# Fitting a minibinder to a heptose phosphatase

How do you grip a surface that is greasy in some places and charged in others? Our site, on the D,D-heptose 1,7-bisphosphate phosphatase of the Parcubacteria group, mixes alanine, valine and leucine with acidic and basic side chains. A binder has to cover the former while accommodating the latter. All structures and binding outcomes here are computed, with no affinity measurements behind them.

Here is the target: MRPAIFLDRDGVVNAAVHRDSPAMPEGTSYTAPYTLAEFKVLPGAAEAIRAFRALGFIVIAITNQPDVAYGNMTKESFSEILAATKKLGFDDIFVCAHGKNDGCECKKPKPGMILSAAKKWEIDLPKSYIIGDTANDIVAGKAAGCRSILLRRSYNEAEWGETDAVADDLAEAVKLIAEGKHI

And here is our 71-residue starting binder: QEKKLELRARSKEDLEKFIKFVREKGYNPKDKKFYLKLGDLVEEFANKNYPDFKYDYALAKEYAEKIKNYQ

Here is the predicted structure of the unmutated complex.
Amino acid sequence: MRPAIFLDRDGVVNAAVHRDSPAMPEGTSYTAPYTLAEFKVLPGAAEAIRAFRALGFIVIAITNQPDVAYGNMTKESFSEILAATKKLGFDDIFVCAHGKNDGCECKKPKPGMILSAAKKWEIDLPKSYIIGDTANDIVAGKAAGCRSILLRRSYNEAEWGETDAVADDLAEAVKLIAEGKHI
Amino acid sequence: QEKKLELRARSKEDLEKFIKFVREKGYNPKDKKFYLKLGDLVEEFANKNYPDFKYDYALAKEYAEKIKNYQ
Repeated sequence: MRPAIFLDRDGVVNAAVHRDSPAMPEGTSYTAPYTLAEFKVLPGAAEAIRAFRALGFIVIAITNQPDVAYGNMTKESFSEILAATKKLGFDDIFVCAHGKNDGCECKKPKPGMILSAAKKWEIDLPKSYIIGDTANDIVAGKAAGCRSILLRRSYNEAEWGETDAVADDLAEAVKLIAEGKHI
Repeated sequence: QEKKLELRARSKEDLEKFIKFVREKGYNPKDKKFYLKLGDLVEEFANKNYPDFKYDYALAKEYAEKIKNYQ
């Protein structure tokens, strides 16, 4: 069995999009990109994916992408962003496209995508990490038996004390994991 | 297979050569920027010093673990 790195996409691999509009979903001021033009890969993301693979991890994207269901994103834009994501060197990508009321088992904070990946790839979950930017990532990882790293962002300060470690970016996360530190 | 394993378990001499190579490439092994380049640096080093040896992710992990303990 091999360990994995489970990466959230938005806020981890690509920038979350800040929205000032009162029409934004309840209480959220940061969202996924809705178009390819809004999809901004963060500095060092592709290099971090390569570095995790070089450390012997299977690197898997796990992402909630409900915005087609919510009417915020076209199917064409969804496909374009997914294609751009595929170019970043992941071993696999798991997407939950369900809305919040669809009753699925895959949408984070449920662990369904992580558990499906673990079955497909024979993953050693206790030696694996989830890296995310929200409480949903931390809860999903804990439910699956992974270790967790939260990337510090302006919108997630409340979660900094709820994770196994924090890092400012993926490069720091690579360093923490390579060194075997569990902060 | 046995020869490959022996190369991976080689002396502190091999680790010191790798660290020298890393520094000559302009990286500090304690810097997070080094870790982004770890696989590329190990592959280049192995190709130069062990030309019949095919890169394996276990080699990069071995060097990362050894560097942590090198001090």

Each trial mutates the working design, meaning the best binder so far, and is compared with it.

## Y35S/A60R

Y35S/A60R seemingly lowers the predicted affinity. The binder's Tyr35, in helix 2, rests against the target's Lys175 and Ala178, while its Ala60 makes no lasting contact. The variant has no reliable placement. Serine probably covers too little surface, though the new arginine could also be responsible.

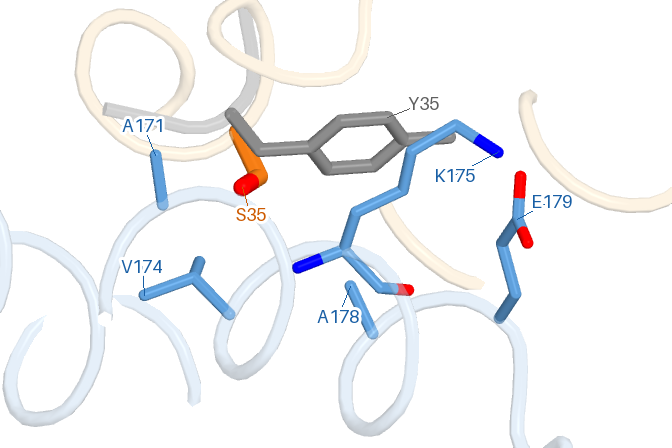
Y35S overlaid on the earlier pose near target Lys175 and Ala178, with the old side chain gray, the new one orange and target residues blue. Throughout, dashed lines are the polar contacts of just the one model drawn; the description keeps to bonds found in a majority of the models.

## Y35W/D40Q

For Y35W/D40Q, the computed verdict is roughly neutral for binding, so we keep the working design. Tryptophan preserves the packing on target Lys175 and Ala178, suggesting that another aromatic ring fits. Gln40 gives up aspartate's salt bridge to target Arg50 and merely grazes Arg50 and Glu47. New packing from the binder's Lys37 and Tyr57 may compensate.

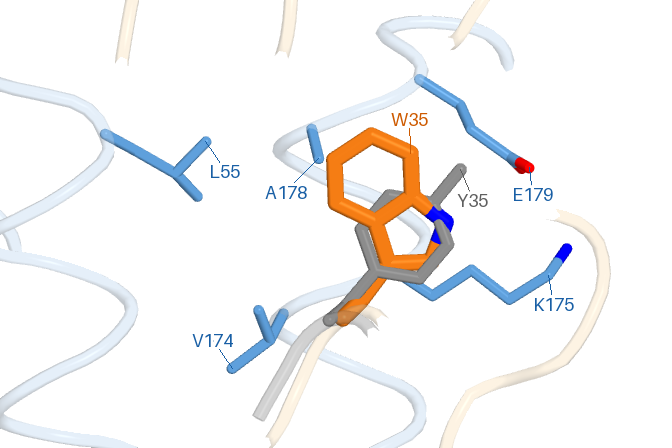
Y35W beside target Val174, Lys175 and Ala178.

## K32I/L36V

My guess from the prediction is that K32I/L36V weakens binding. On helix 2, Lys32 forms a salt bridge with target Asp169, and Leu36 nestles against target Glu47, Ala48 and Ala171. Isoleucine removes the charge, valine shortens the reach, and no dependable pose remains. Either could be the cause.

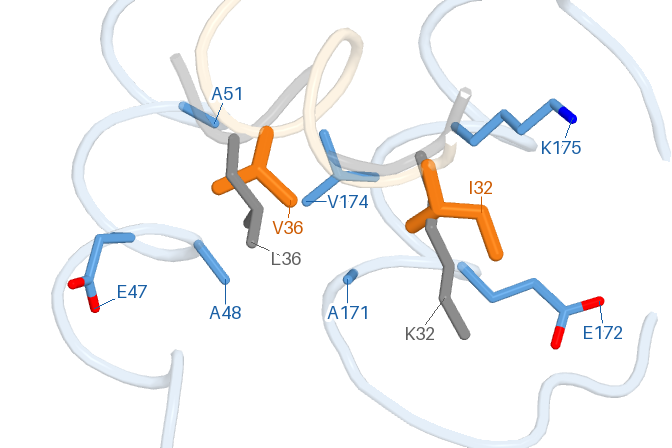
K32I/L36V near target Glu47, Ala48, Ala171 and Glu172.

## L5E

The L5E variant is modelled as about as good a binder as the working design, and is not adopted. Neither side chain at this helix 1 position holds on to the target. Elsewhere, the binder's Lys37 approaches the like-charged target Arg50, at no evident cost.

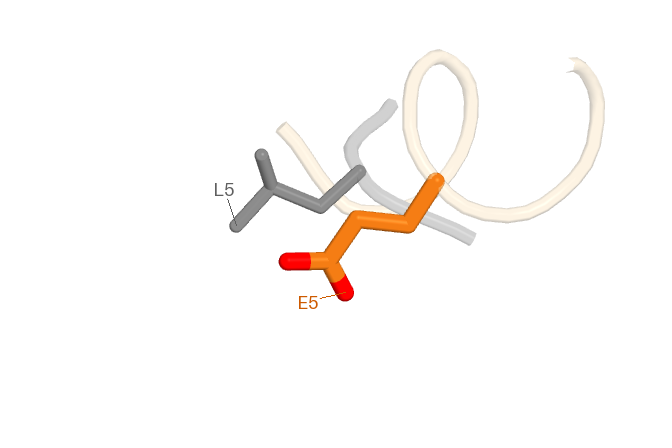
L5E, with no target residue close enough to draw.

## K32R/E43K

In predicted binding, K32R/E43K makes the binder inferior to the working design, and its placement becomes uncertain. Arg32 keeps the positive charge that pairs with target Asp169, though in a different shape. Lys43 puts a positive charge where glutamate bridged to target Arg50. I suspect repulsion there, but the mutations are not tested separately.

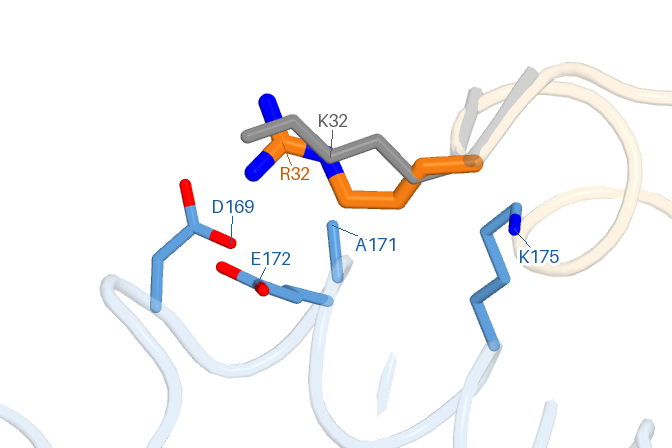
K32R overlaid on the earlier pose near target Asp169, Ala171 and Glu172.

## Y35E/D40Q

With Y35E/D40Q, predicted affinity falls, and no convincing pose emerges. We have seen D40Q tolerated alongside Trp35, so the difference points to position 35. Glutamate probably cannot replace a broad ring against target Ala178 and the hydrocarbon stem of Lys175.

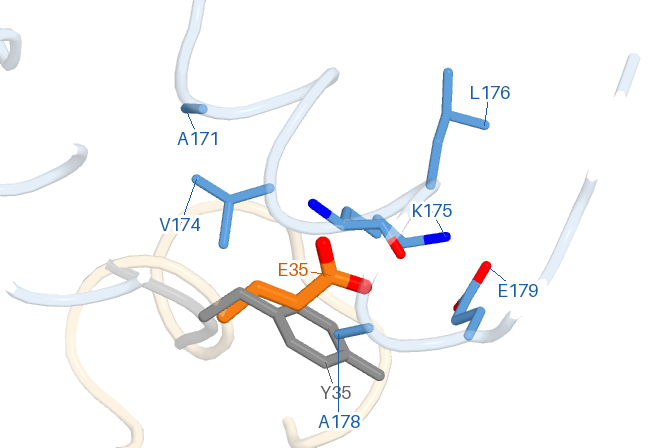
Y35E overlaid on the earlier pose near target Lys175, Ala178 and Glu179.

## E6Y/L36G

The computed verdict on E6Y/L36G is destabilizing for binding. The binder's Glu6 has no regular target partner, but glycine at 36 removes the side chain covering target Ala48 and Ala171, and may loosen helix 2. That is the likelier reason the variant finds no settled position.

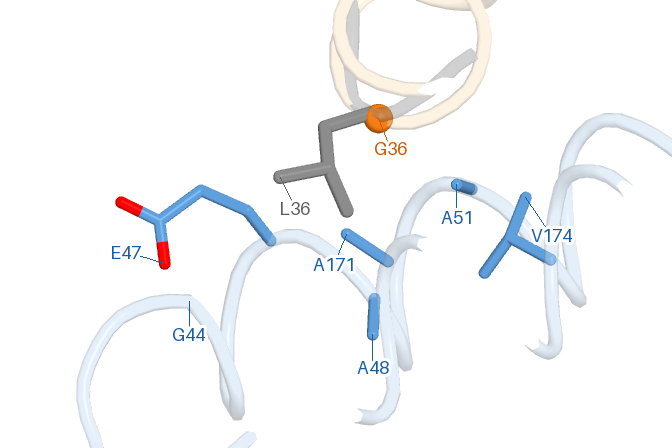
L36G overlaid on the earlier pose near target Glu47, Ala48 and Ala171.

## D31E/E65Q

I expect D31E/E65Q to strengthen binding, and it becomes the working design. Loop position 31 lacks steady contact before and after. In helix 3, Gln65 now brushes target Ala178 and Glu179, where glutamate had no stable contact. Removing a negative charge near Glu179 plausibly helps, although D31E may contribute.

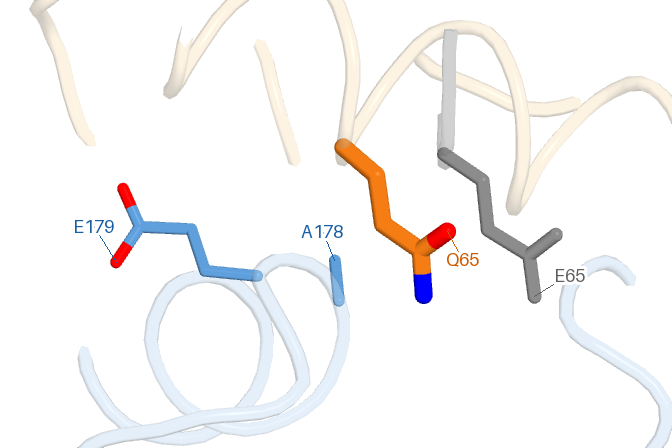
E65Q beside target Ala178 and Glu179.

## K37R/Y57I

The K37R/Y57I variant is predicted to be a far worse binder than the working design. Lys37 had a salt bridge with target Glu47, and Tyr57, in helix 3, lay against target Leu55 and Gly56. The variant cannot be placed reliably. Arginine's bulkier tip or isoleucine's branching may fit badly; we cannot tell which.

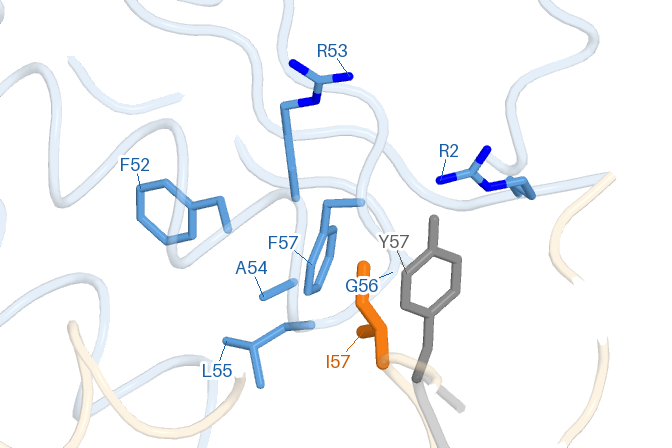
Y57I overlaid on the earlier pose near target Ala54, Leu55 and Gly56.

## A46I/Y57G

A46I/Y57G presumably makes the binder superior in predicted binding, and we carry both forward. Position 46 makes no steady contact either way, and Gly57 only skims target Ala54. However, the binder's Ala60 now packs against Ala54, and its Lys68 hydrogen-bonds to the target's Glu179 backbone, while its Tyr55 loses a hydrogen bond to Ala54's backbone. Perhaps helix 3 settles differently. Evidently the ring at 57 is dispensable here.

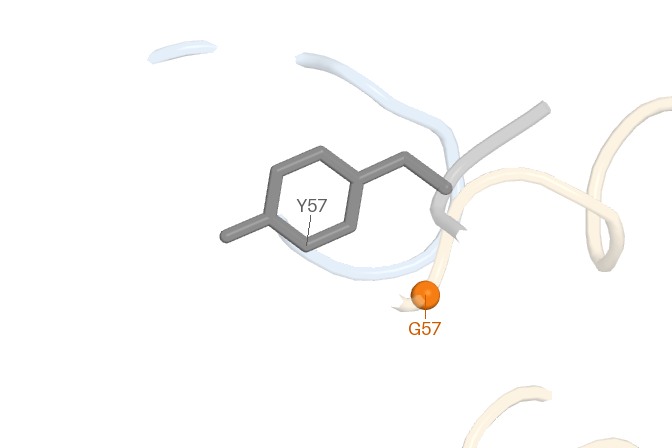
Y57G, with the old binder overlaid on the new pose and no target residue close enough to draw.

## V42I

V42I seemingly reduces the modelled affinity. Neither residue at this helix 2 position engages the target, so the effect looks indirect. The binder regains Tyr55's hydrogen bond, but loses Lys37's salt bridge to target Glu47 and Ala60's packing on target Ala54.

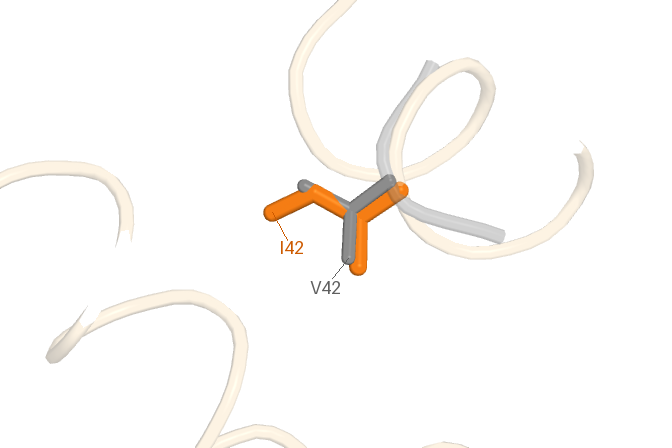
V42I, with no target residue close enough to draw.

## L36A/Q65E

For L36A/Q65E, the prediction is strongly destabilizing for binding, with no trustworthy pose. Alanine probably leaves a gap over target Ala48 and Ala171. Glutamate replaces the binder's Gln65, which by now hydrogen-bonds to the backbone of target Ala178, and cannot donate that bond. Both changes could hurt.

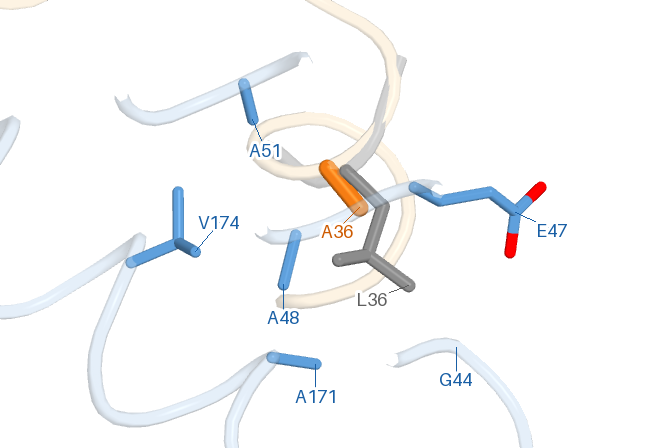
L36A overlaid on the earlier pose near target Glu47, Ala48 and Ala171.

## L36A/K37E

My reading of the prediction is that L36A/K37E greatly weakens binding, again leaving the pose unresolved. Besides shrinking Leu36, it turns Lys37's attraction to target Glu47 into likely repulsion, despite removing a like charge near target Arg50. Every smaller residue at 36 has accompanied a decline, though always with a second mutation.

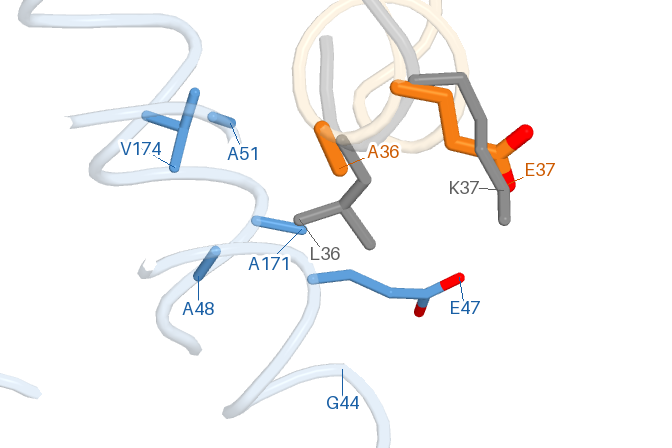
L36A/K37E overlaid on the earlier pose near target Glu47, Ala48 and Ala171.

## K3S

The K3S variant is computed to be a better binder, and becomes the working design. Position 3, near the N-terminus, has no lasting target contact as either residue. The binder's Tyr55 recovers its hydrogen bond to target Ala54, and its Lys61 meets target Phe57. Meanwhile, Tyr35 leaves target Ala178, and Lys37 parts from both target Glu47 and Arg50. These mixed shifts do not clearly explain the gain.

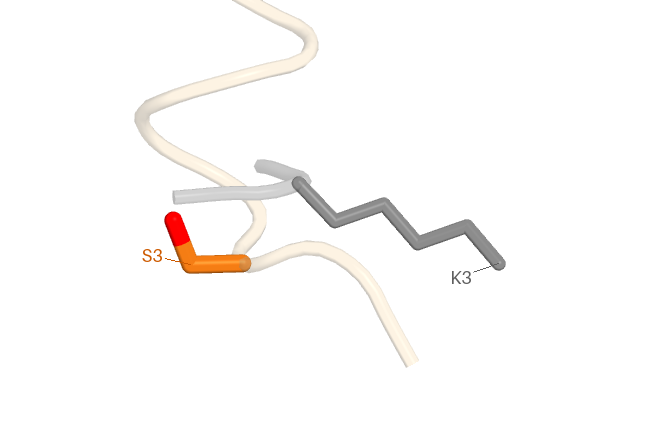
K3S, with the old binder overlaid on the new pose and no target residue close enough to draw.

## L38Y/Q65E

L38Y/Q65E leaves the binder far inferior in predicted binding, without a credible placement. Leu38, in helix 2, lightly contacts target Leu55 and Ala178, and tyrosine may crowd that space. Gln65 lies against target Glu179, so glutamate there would bring like charges together.

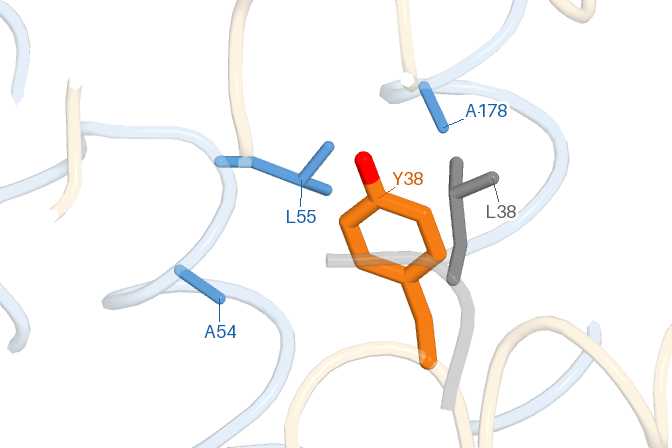
L38Y near target Ala54, Leu55 and Ala178.

## L38V/K61E

With L38V/K61E, predicted affinity drops sharply, and no clear pose survives. Valine shortens the binder's Leu38, while glutamate replaces Lys61, whose long chain lies on target Leu55 and Phe57. A shorter, acidic side chain probably suits that greasy patch poorly, but valine may share the blame.

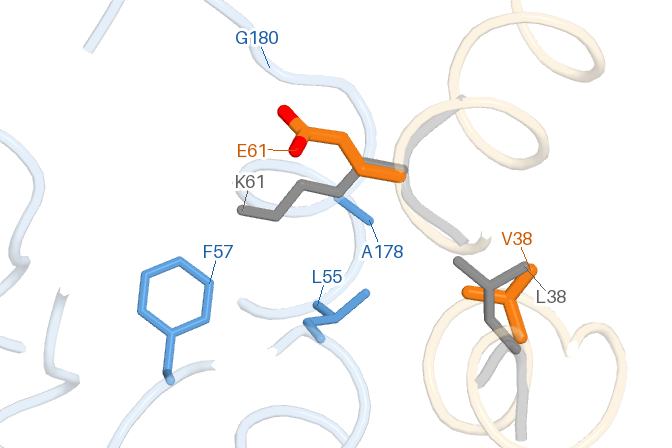
L38V/K61E overlaid on the earlier pose near target Leu55, Phe57 and Ala178.

## F53V/K68Y

The computed verdict on F53V/K68Y is stabilizing for binding, and both mutations stay. Loop position 53 has no steady contact before or after. The binder's Lys68 packed on target Glu179 but sat near the like-charged Lys181; tyrosine packs against both. Exchanging repulsion for packing is a plausible explanation, though F53V could also matter.

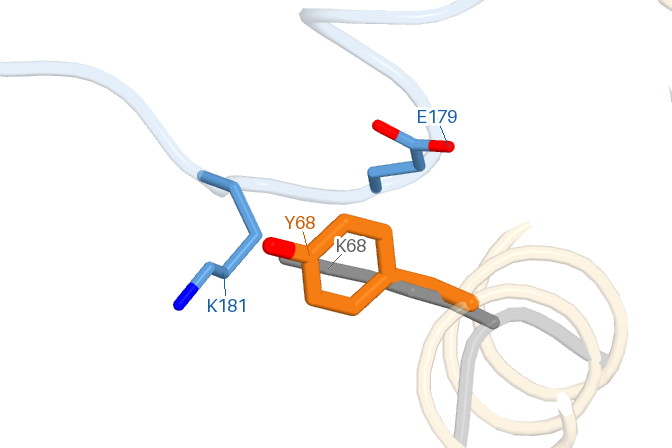
K68Y beside target Glu179 and Lys181.

## What this target wants

The best design carries K3S/D31E/A46I/F53V/Y57G/E65Q/K68Y. It has a well-defined modelled interface and is predicted to bind far better than the start.

Its sequence is: QESKLELRARSKEDLEKFIKFVREKGYNPKEKKFYLKLGDLVEEFINKNYPDVKYDGALAKEYAQKIYNYQ

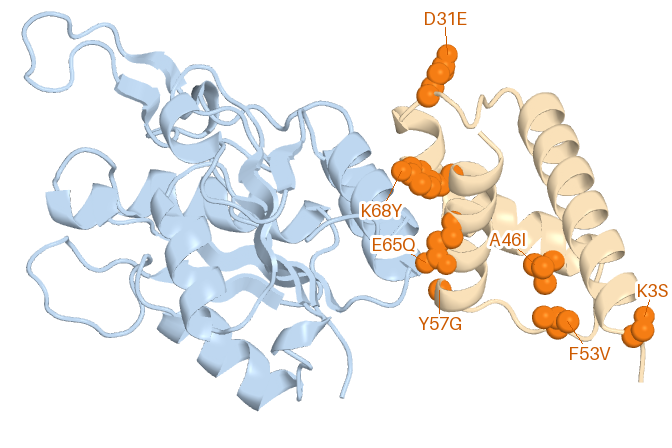
The final complex, with the target pale blue, the binder pale orange and side chains changed from the start as orange spheres.

On binder helix 2, the predictions favor leucine at 36 against target Ala48 and Ala171, and an aromatic ring at 35 against Val174 and Lys175. Lys32 and Asp40 supply complementary charges for target Asp169 and Arg50, although the latter bridge can be lost when tryptophan occupies 35.

In the binder's loop, Tyr55 hydrogen-bonds to the target's Ala54 backbone. Along helix 3, the predictions favor Lys61's long chain over target Leu55 and Phe57, with Ala64 against Ala178. Beside target Glu179 and Lys181, they favor uncharged residues: glutamine at 65 and tyrosine at 68.

They argue against shrinking 35 or 36, resizing Leu38, reversing the charges at 37, 43 or 61, and putting acids at 35 or 65. Those warnings all come from paired mutations, so the pattern deserves more trust than any single attribution.